Variants of a Nanobody against a Rhodobacterales Host Attachment Protein

The target is the host attachment protein from Rhodobacterales, shown here in a sequence that may be one domain of it. The binder is a nanobody, a single antibody domain of 126 residues. No binding measurement enters this account; structures and effects on binding alike are computed predictions. Numbering runs sequentially along each chain as shown.

Target sequence: MKTLRTLYLLASEEDFRLLRTDEPQLKVLAHRKADDFADVAYRYPSEQSHNHGGPGAPGFDTGATANKTEQERIRFARHIVETLQDEWSTGNHDRIVIAAGPKLLGQLRDEMPAGLHAHVAAELHKDLMKIPLHDLSAHFADVSVSATGP

Starting design: QVQLQESGGGLVQAGGSLRLSCAASGGTSSIRLMAWFRQAPGKAREFAAGIYVGSGRTDYEDSVKGRFTISRDNAKNTMYLQMNSLKPEDTAVYYCAAIKRTSVPGTGISVNINYWGKGTQVTVSS

This is the structural model for those sequences.
């Protein structure tokens, strides 16, 4: 029985890491920030300058600000999933484990293609980005999954 | 214990059509995702099409998009793959897969368990 080569995705709202087992430790394959992606960090040219001071209502709120923040989160999740897919496609891994807070984890599921999702062995419902690399192995110690097929 | 049985494979000429079926039984209420994978001779098994049980969302590998249609009959716990405009490159063993998600109580961990059928051969002649 051979040891499963696990690809770990750790993500927060602000950055993510891809790791793999490199016994006895973990190896960082990628660490990217939301600010590394132009369409996430992009501040629209002020289209709202056309609406700036609209019909005399200074507090005239727009759904555009809330929708823009949500759209930035969606675009970040897409970049996370694309990066995960690219690394998975190298063929060097047997399974995926994801750790993220519940809201981001839900968004990652929504963006993940079914083909990639089928290789996710476990999901840890917490943000591990603040955990130092040397302490992460304890958080993964009890993850048990089957990666078998015919 | 989920059990999967494929049917509908066979020999067909290029440009033809086939419809694959995958009947699921045993513990099916926790299945979150069902999919078709295929394995051509000498190649790795690769994803072809998938369907999420709850939402009904579908995804396709680029090479089959527009030609293959995945669907599911919830009442029969049966997944289908309608394969149109078949090409010799579609020749493979097609495997049904079901992904069951189980939460580990009190831990905040979810585990995915994959179940596979025995496969059904599809051969597309030129």
């Amino acid at each position: 029985m051979k040891t499963l080569r696990t690809l770990y995705l750790l993500a927060s709202e602000e950055d993510f890491r891809l790791l793999r087992t490199d016994e006895p430790q973990l190896k960082v394959l990628a660490h990217r920030k939301a600010d590394d992606f132009a369409d996430v960090a992009y501040r629209y040219p002020s289209e709202q300058s056309h609406n700036h001071g609209g019909p005399g209502a200074p507090g005239f709120d727009t759904g555009a600000t809330a929708n823009k923040t949500e759209q930035e989160r969606i675009r970040f999740a897409r970049h996370i999933v694309e990066t995960l897919q690219d690394e998975w496609s190298t063929g060097n891994h047997d399974r995926i484990v994801i750790a993220a807070g519940p809201k981001l984890l839900g968004q990652l599921r929504d963006e993940m293609p079914a083909g990639l999702h089928a290789h996710v062995a476990a999901e840890l419902h917490k943000d591990l980005m603040k955990i130092p690399l040397h302490d992460l192995s304890a958080h993964f110690a009890d993850v048990s999954v089957s990666a078998t097929g015919p | 214990q989920v059990q999967l049985q494929e049917s509908g494979g066979g020999l067909v000429q290029a440009g033809g059509s086939l419809r694959l079926s995958c009947a699921a039984s045993g513990g099916t209420s926790s299945i979150r995702l069902m999919a078709w994978f295929r394995q051509a001779p000498g190649k790795a098994r690769e994803f072809a099409a998938g369907i999420y049980v709850g939402s009904g969302r579908t995804d396709y590998e680029d090479s089959v998009k527009g030609r293959f249609t995945i669907s599911r009959d919830n009442a029969k716990n049966t997944m289908y793959l309608q394969m149109n405009s078949l090409k010799p490159e579609d020749t493979a063993v097609y495997y049904c897969a079901a992904i069951k998600r189980t939460s580990v109580p009190g831990t905040g961990i979810s585990v995915n368990i994959n179940y596979w059928g025995k496969g059904t051969q599809v051969t597309v002649s030129s």

In the modelled complex, the starting design sits on the target's helical stretch from Arg109 to His119 and the strand from Ala122 to His125. Leu33 in CDR1 and framework residues Phe37 and Phe47 cover the small residues Ala114, Gly115 and Ala118. In CDR2, Tyr52, Arg57 and Asp59 hydrogen-bond to the target around Asp110 to Ala114. CDR3 lies along the strand: the backbones of Gly108, Ser110 and Asn112 pair with those of His125, Glu123 and Ala121. Framework residues Arg45, Tyr95 and Trp116 rest on Pro150. This is the first working design, and each variant is compared with the working design of its moment.

1. The first variant carries p.Arg57Tyr, in CDR2. The way I see it, this mutation is a predicted loss for binding. In the working design, the side chain of Arg57 hydrogen-bonds to the target backbone at Asp110 and Met112. The model gives Tyr57 no dependable placement, so its new contacts cannot be read. A likely reason is that tyrosine, uncharged and with a single hydroxyl, cannot replace arginine's several polar groups. Arg57 stays.

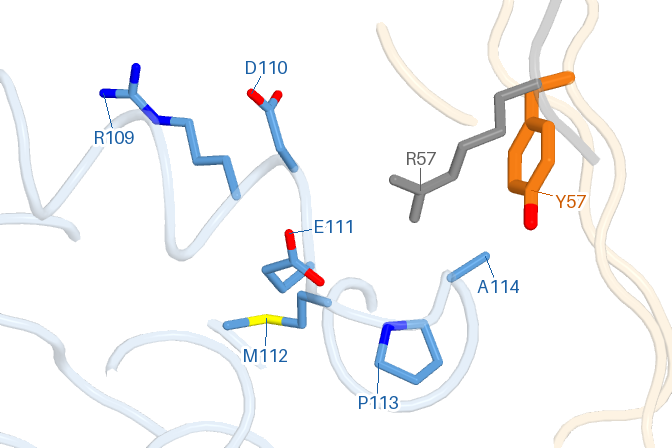
Close-up of p.Arg57Tyr near target residues Arg109 to Ala114, with the old side chain in gray, the new one in orange and the target in blue. These views use one predicted model apiece and draw its polar contacts as dashes; the discussion ignores those that don't recur across predictions.

2. The next variant carries p.Ser110Phe, in CDR3. If this mutation is made, binding to the target is likely to be comparable, by prediction. Ser110 pairs through its backbone with the backbone of target Glu123, and its side chain hydrogen-bonds to His125. Phe110 keeps the backbone pairing and exchanges the side-chain bond for packing against His125. An aromatic contact with the histidine ring may offset the lost polar one. The working design is unchanged.

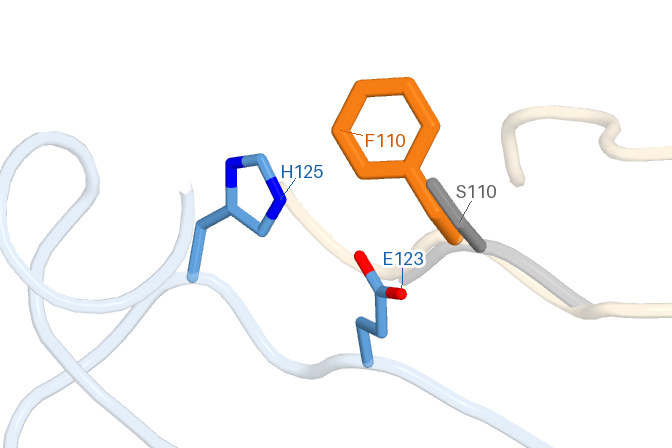
Close-up of p.Ser110Phe beside target residues Glu123 and His125.

3. This variant carries p.Ile109Val, also in CDR3. Should the mutation be made, predicted recognition of the target will continue unaltered. Ile109 lies at the margin of the interface, making only slight contact with target residues Glu123 and Leu124, and Val109 does the same. Both side chains are hydrophobic and differ little in size, which probably explains why so little changes. Ile109 is retained.

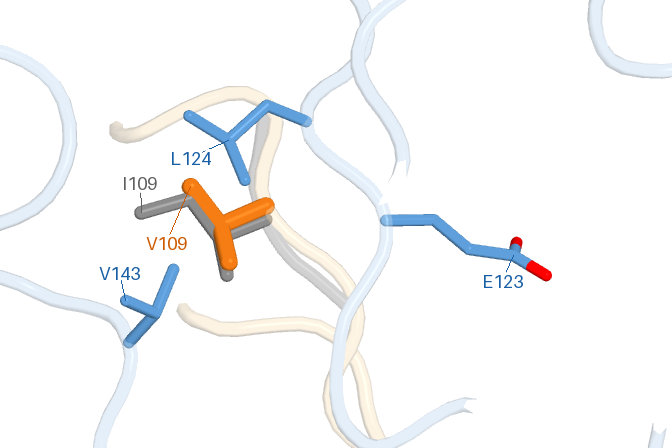
Close-up of p.Ile109Val beside target residues Glu123, Leu124 and Val143.

4. Here the variant carries p.Leu33Phe, in CDR1. The way I see it, this mutation is a large predicted loss for binding. Leu33 packs on target residues Ala114 and Ala118, two small side chains on the helical face. Phe33 has no trustworthy modelled position, so the contacts that replace these are unknown. The larger aromatic ring may be too bulky for a site that leucine fills. Leu33 is kept.

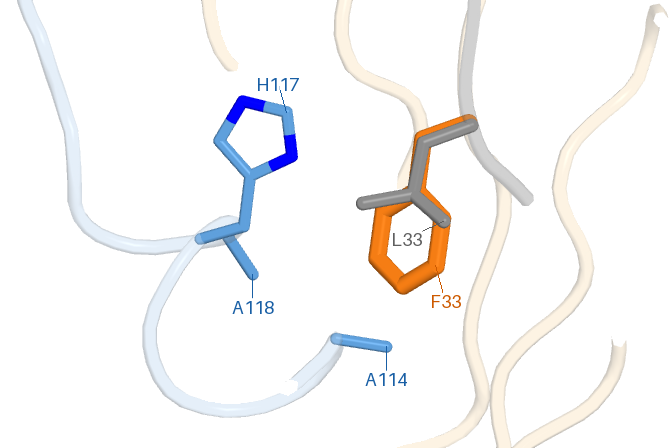
Close-up of p.Leu33Phe beside target residues Ala114, His117 and Ala118.

5. This variant joins two CDR2 mutations, p.Gly50Asp/p.Asp59Asn. If they are made, binding to the target is likely to be far poorer, by prediction. Gly50 lies close to target Ala114 with hardly any contact; the side chain of Asp59 packs on Ala114 and hydrogen-bonds to its backbone. Neither new residue is placed reliably. One possibility is that a charged side chain at position 50 is unwelcome beside alanine, but the two mutations are not separated, so neither can be blamed. Both original residues remain.

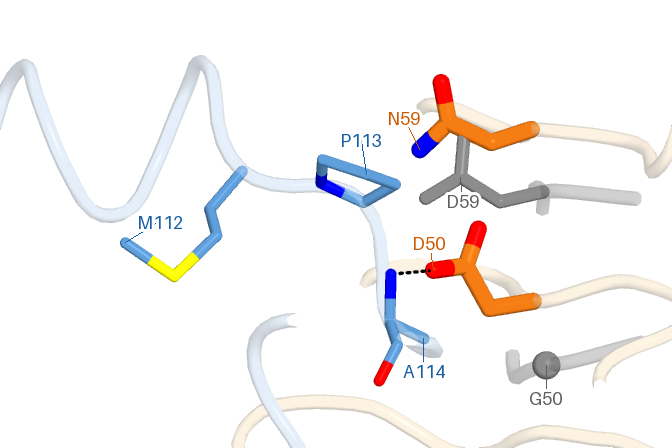
Close-up of p.Asp59Asn and p.Gly50Asp beside target residues Met112, Pro113 and Ala114.

6. The next variant joins p.Tyr52Lys in CDR2 with p.Asn112Glu in CDR3. Should both be made, predicted recognition of the target will continue unaltered. Tyr52 packs on target Ala114 and His117 and hydrogen-bonds to His117 and the backbone of Met112. Lys52 still packs on His117 and bonds to the backbones of Arg109 and Met112. Asn112 loses its side-chain bond to the backbone of Val120 on becoming glutamate, which also brings a like charge near target Glu123, though the backbone pairing with Ala121 survives. Binder Arg32 gains contacts with His117, which may compensate. The working design stays as it was.

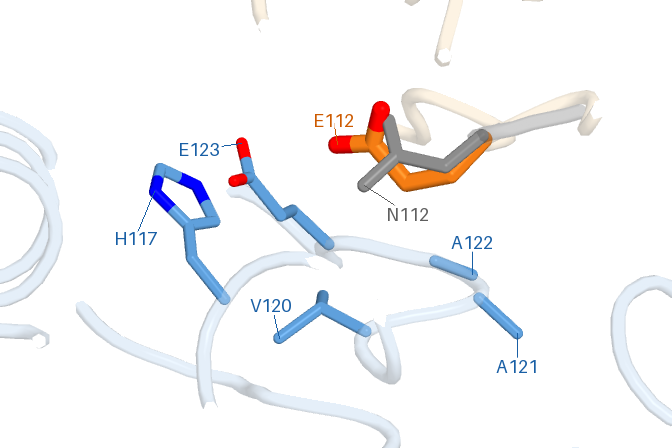
Close-up of p.Asn112Glu beside target residues His117 and Val120 to Glu123.

7. This variant joins two CDR3 mutations, p.Gly108Ile/p.Asn114Tyr. The way I see it, the pair is a predicted gain for binding. Gly108 pairs with the backbone of target His125; Ile108 preserves this and adds packing on His125 and Lys126. The side chain of Asn114 bonds to the backbone of Ala118; Tyr114 keeps that bond, adds one to the backbone of Val120 and packs on Ala118. Larger side chains at both positions probably bury more surface, but the share due to each is unknown. Both mutations enter the working design.

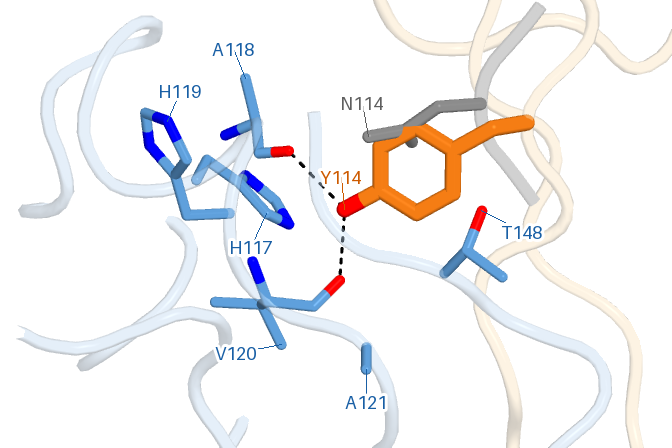
Close-up of p.Asn114Tyr beside target residues His117 to Ala121 and Thr148.

8. The variant now carries p.Ile108Thr, at a position already altered in the working design. If this mutation is made, binding to the target is likely to be better, by prediction. Thr108 retains the backbone pairing with target His125 and the packing on it, but gives up Ile108's contact with Lys126. Elsewhere, binder Val111 gains packing on Ala147 and Tyr114 on Pro150. Threonine, smaller and more polar, may simply suit the neighborhood of His125 and Lys126 better than isoleucine. Thr108 is carried forward.

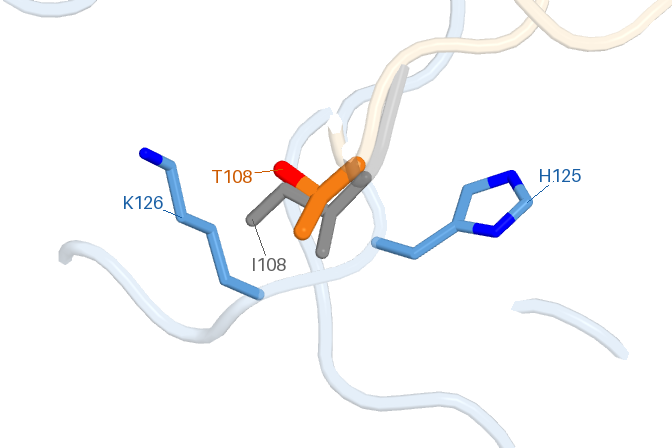
Close-up of p.Ile108Thr beside target residues His125 and Lys126.

9. This variant carries p.Asn112Tyr, in CDR3. Should the mutation be made, predicted recognition of the target will improve. Asn112 bonds through its side chain to the backbone of target Val120, packs on Ala121 and pairs with it backbone to backbone. Tyr112 keeps the pairing, hydrogen-bonds to His117 and Glu123, and packs on both as well as on Val120 and Ala121. A large aromatic side chain with a hydroxyl can combine packing and polar contact, which probably accounts for the gain. Tyr112 joins the working design.

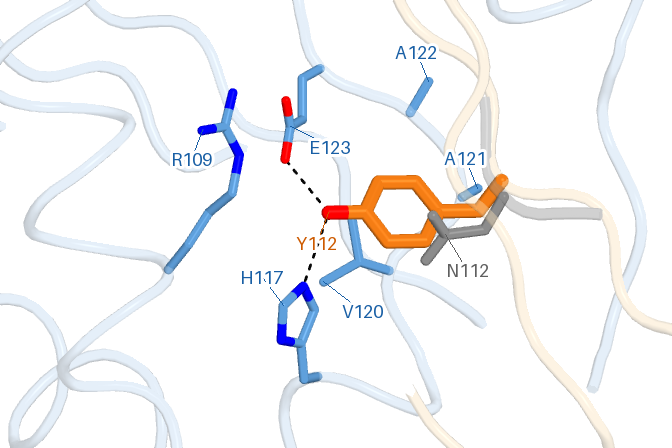
Close-up of p.Asn112Tyr beside target residues Arg109, His117 and Val120 to Glu123.

10. Here the variant carries p.Tyr114Gln. The way I see it, this mutation is a predicted loss for binding. Tyr114 bonds to the backbones of target Ala118 and Val120 and packs on Ala118 and Pro150. Gln114 keeps only the bond to Ala118. Packing by binder residues Phe47 and Tyr52 also thins out nearby. Glutamine is polar but lacks the aromatic ring, a plausible reason for the loss. Tyr114 stays.

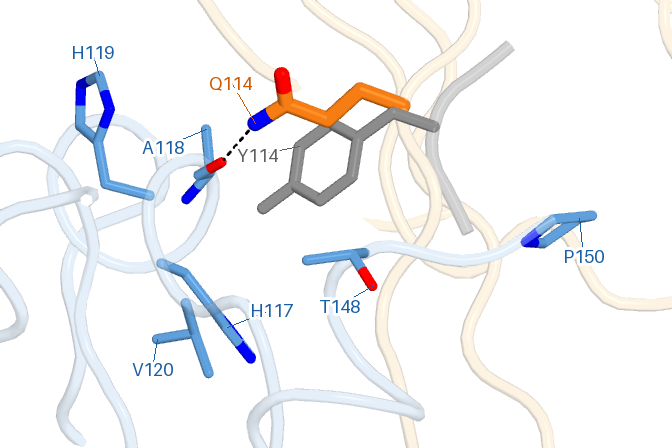
Close-up of p.Tyr114Gln beside target residues His117 to Val120, Thr148 and Pro150.

11. The next variant carries p.Tyr114Gly, at the same position. If this mutation is made, binding to the target is likely to be poorer, by prediction. Glycine has no side chain to stand in for the tyrosine, and no lasting contact with the target remains at position 114. Phe47 and Tyr52 lose the same packing as with glutamine, while binder Asp59 regains its bond to the backbone of Ala114. The missing ring and hydroxyl are again the simplest explanation. The working design keeps Tyr114.

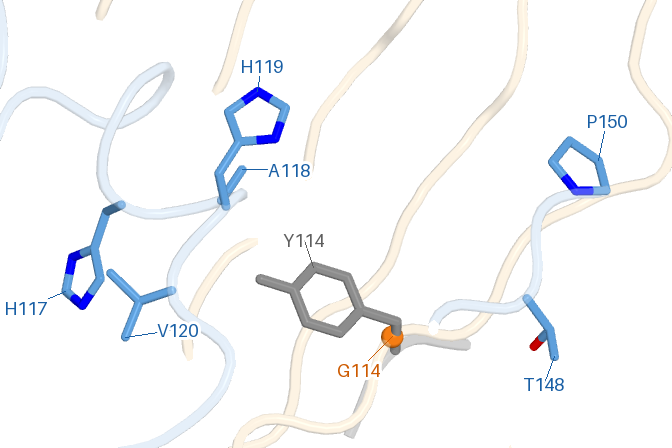
Close-up of p.Tyr114Gly beside target residues His117 to Val120, Thr148 and Pro150.

12. This variant carries p.Ser110Tyr. Should the mutation be made, predicted recognition of the target will continue unaltered. As with phenylalanine earlier, the backbone pairing with target Glu123 persists, and the side-chain hydrogen bond to His125 gives way to packing on it. The aromatic contact again appears to make up for the lost bond. Ser110 remains.

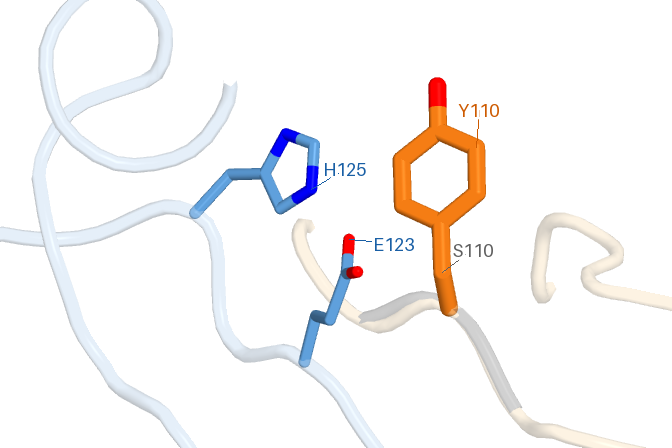
Close-up of p.Ser110Tyr beside target residues Glu123 and His125.

13. The variant here carries p.Gly50Ser, in CDR2. The way I see it, this mutation is a predicted loss for binding. Ser50 actually gains contacts: its side chain bonds to the backbones of target Ala114 and Gly115 and packs on Ala114, where Gly50 makes almost none. The listed contacts therefore do not explain the result. Crowding by even a small side chain is possible, but unproven. Gly50 is kept.

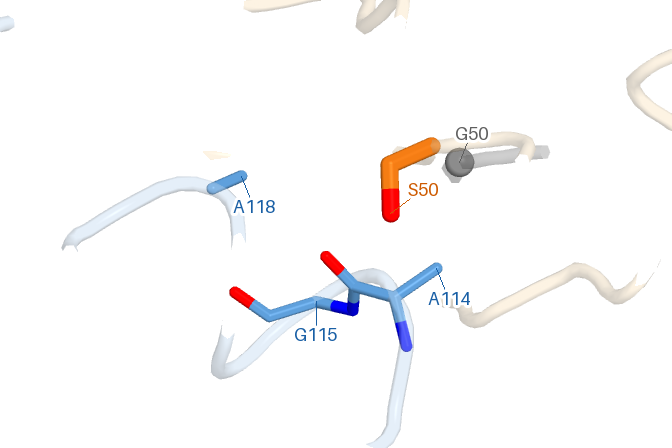
Close-up of p.Gly50Ser beside target residues Ala114, Gly115 and Ala118.

14. This variant joins p.Gly50Val in CDR2 with p.Arg101Asp in CDR3. If both are made, binding to the target is likely to be far poorer, by prediction. Gly50 lies lightly against target Ala114, while Arg101 packs on Arg109 despite their like charges. The model is unsure where either replacement goes. Added bulk at position 50 may contribute, in keeping with the serine result, but the effect cannot be divided between the two. Neither mutation is adopted.

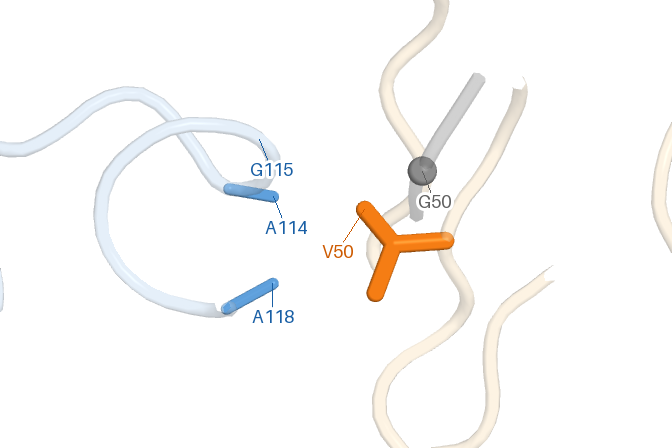
Close-up of p.Gly50Val beside target residues Ala114, Gly115 and Ala118.

15. The next variant joins two CDR3 mutations, p.Tyr112Asp/p.Tyr114Asn. Should both be made, predicted recognition of the target will deteriorate sharply. Tyr112 contacts target residues His117, Val120, Ala121 and Glu123; Tyr114 contacts Ala118, Val120 and Pro150. Neither replacement settles into a reliable position. Two aromatic side chains are lost at once, and Asp112 would bring negative charge toward Glu123, but which change matters more is unresolved. Both tyrosines stay.

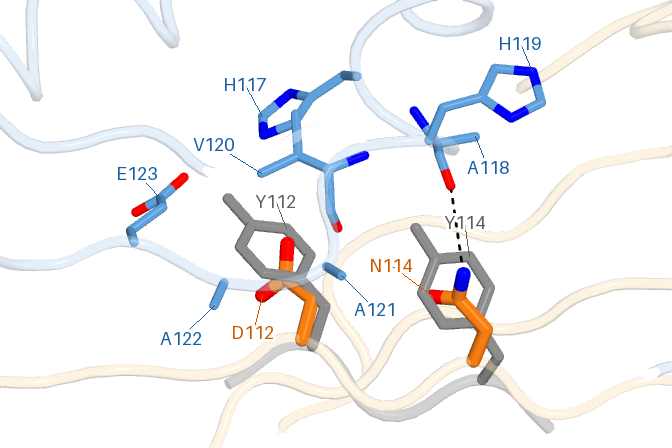
Close-up of p.Tyr112Asp and p.Tyr114Asn beside target residues His117 to Glu123.

16. This variant joins two CDR2 mutations, p.Ile51Glu/p.Tyr52Asp. The way I see it, the pair is a predicted non-event for binding. Ile51 and its replacement both lie at the edge of target Ala114. Tyr52 packs on Pro113, Ala114 and His117 and hydrogen-bonds to His117 and the backbone of Met112; Asp52 keeps only faint contact with Ala114 and His117. Binder Arg32 gains packing on His117, but the contacts do not fully explain why so much can go without a predicted penalty. The working design is unchanged.

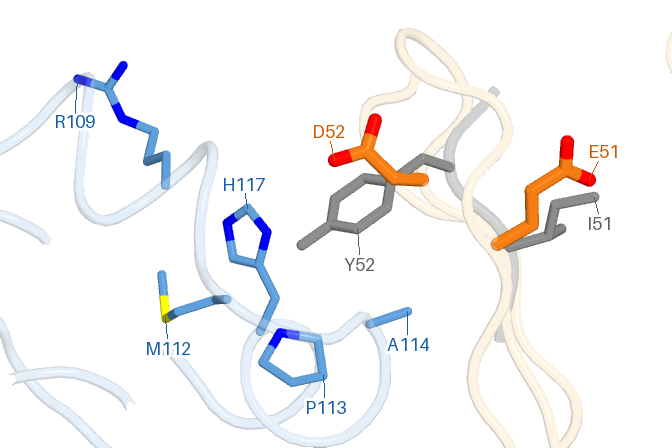
Close-up of p.Tyr52Asp and p.Ile51Glu beside target residues Arg109, Met112, Pro113, Ala114 and His117.

The overall best is thus the design reached with p.Asn112Tyr. It differs from the start by p.Gly108Thr/p.Asn112Tyr/p.Asn114Tyr and is predicted to bind far better.

Final design: QVQLQESGGGLVQAGGSLRLSCAASGGTSSIRLMAWFRQAPGKAREFAAGIYVGSGRTDYEDSVKGRFTISRDNAKNTMYLQMNSLKPEDTAVYYCAAIKRTSVPGTTISVYIYYWGKGTQVTVSS

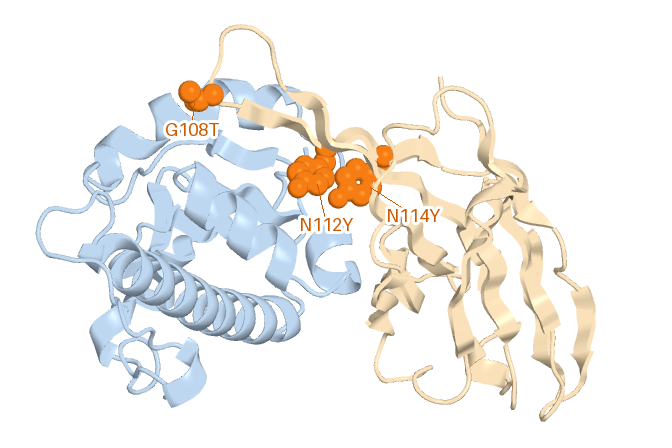
The whole final complex, with the target in pale blue, the binder in pale orange and the side chains that differ from the start as orange spheres.

What this target wants from a binder, so far as the predictions show, is a CDR3 that pairs with its strand and places aromatic side chains beside it. Tyrosine is favored at position 112, near His117 and Glu123, and at 114, near Ala118, Val120 and Pro150; glutamine and glycine both fall short at 114. Acidic residues at 112 bring no predicted benefit, although they were tried only in pairs. At 108, threonine is favored over isoleucine, while glycine was never compared with threonine directly. Position 110 accepts serine, phenylalanine or tyrosine, provided the backbone pairing with Glu123 holds.

Elsewhere, the predictions favor leucine at 33 against Ala114 and Ala118, arginine at 57 for the backbone of Asp110 and Met112, and glycine at 50, where every side chain tried accompanies a loss, though only serine was tested alone. Position 52 seems tolerant despite tyrosine's many contacts, again on paired evidence only. Asp59 and Arg101 are best left in place until each is tested singly. Contacts are a guide rather than a verdict: Ser50 gains them and is still predicted to bind less well.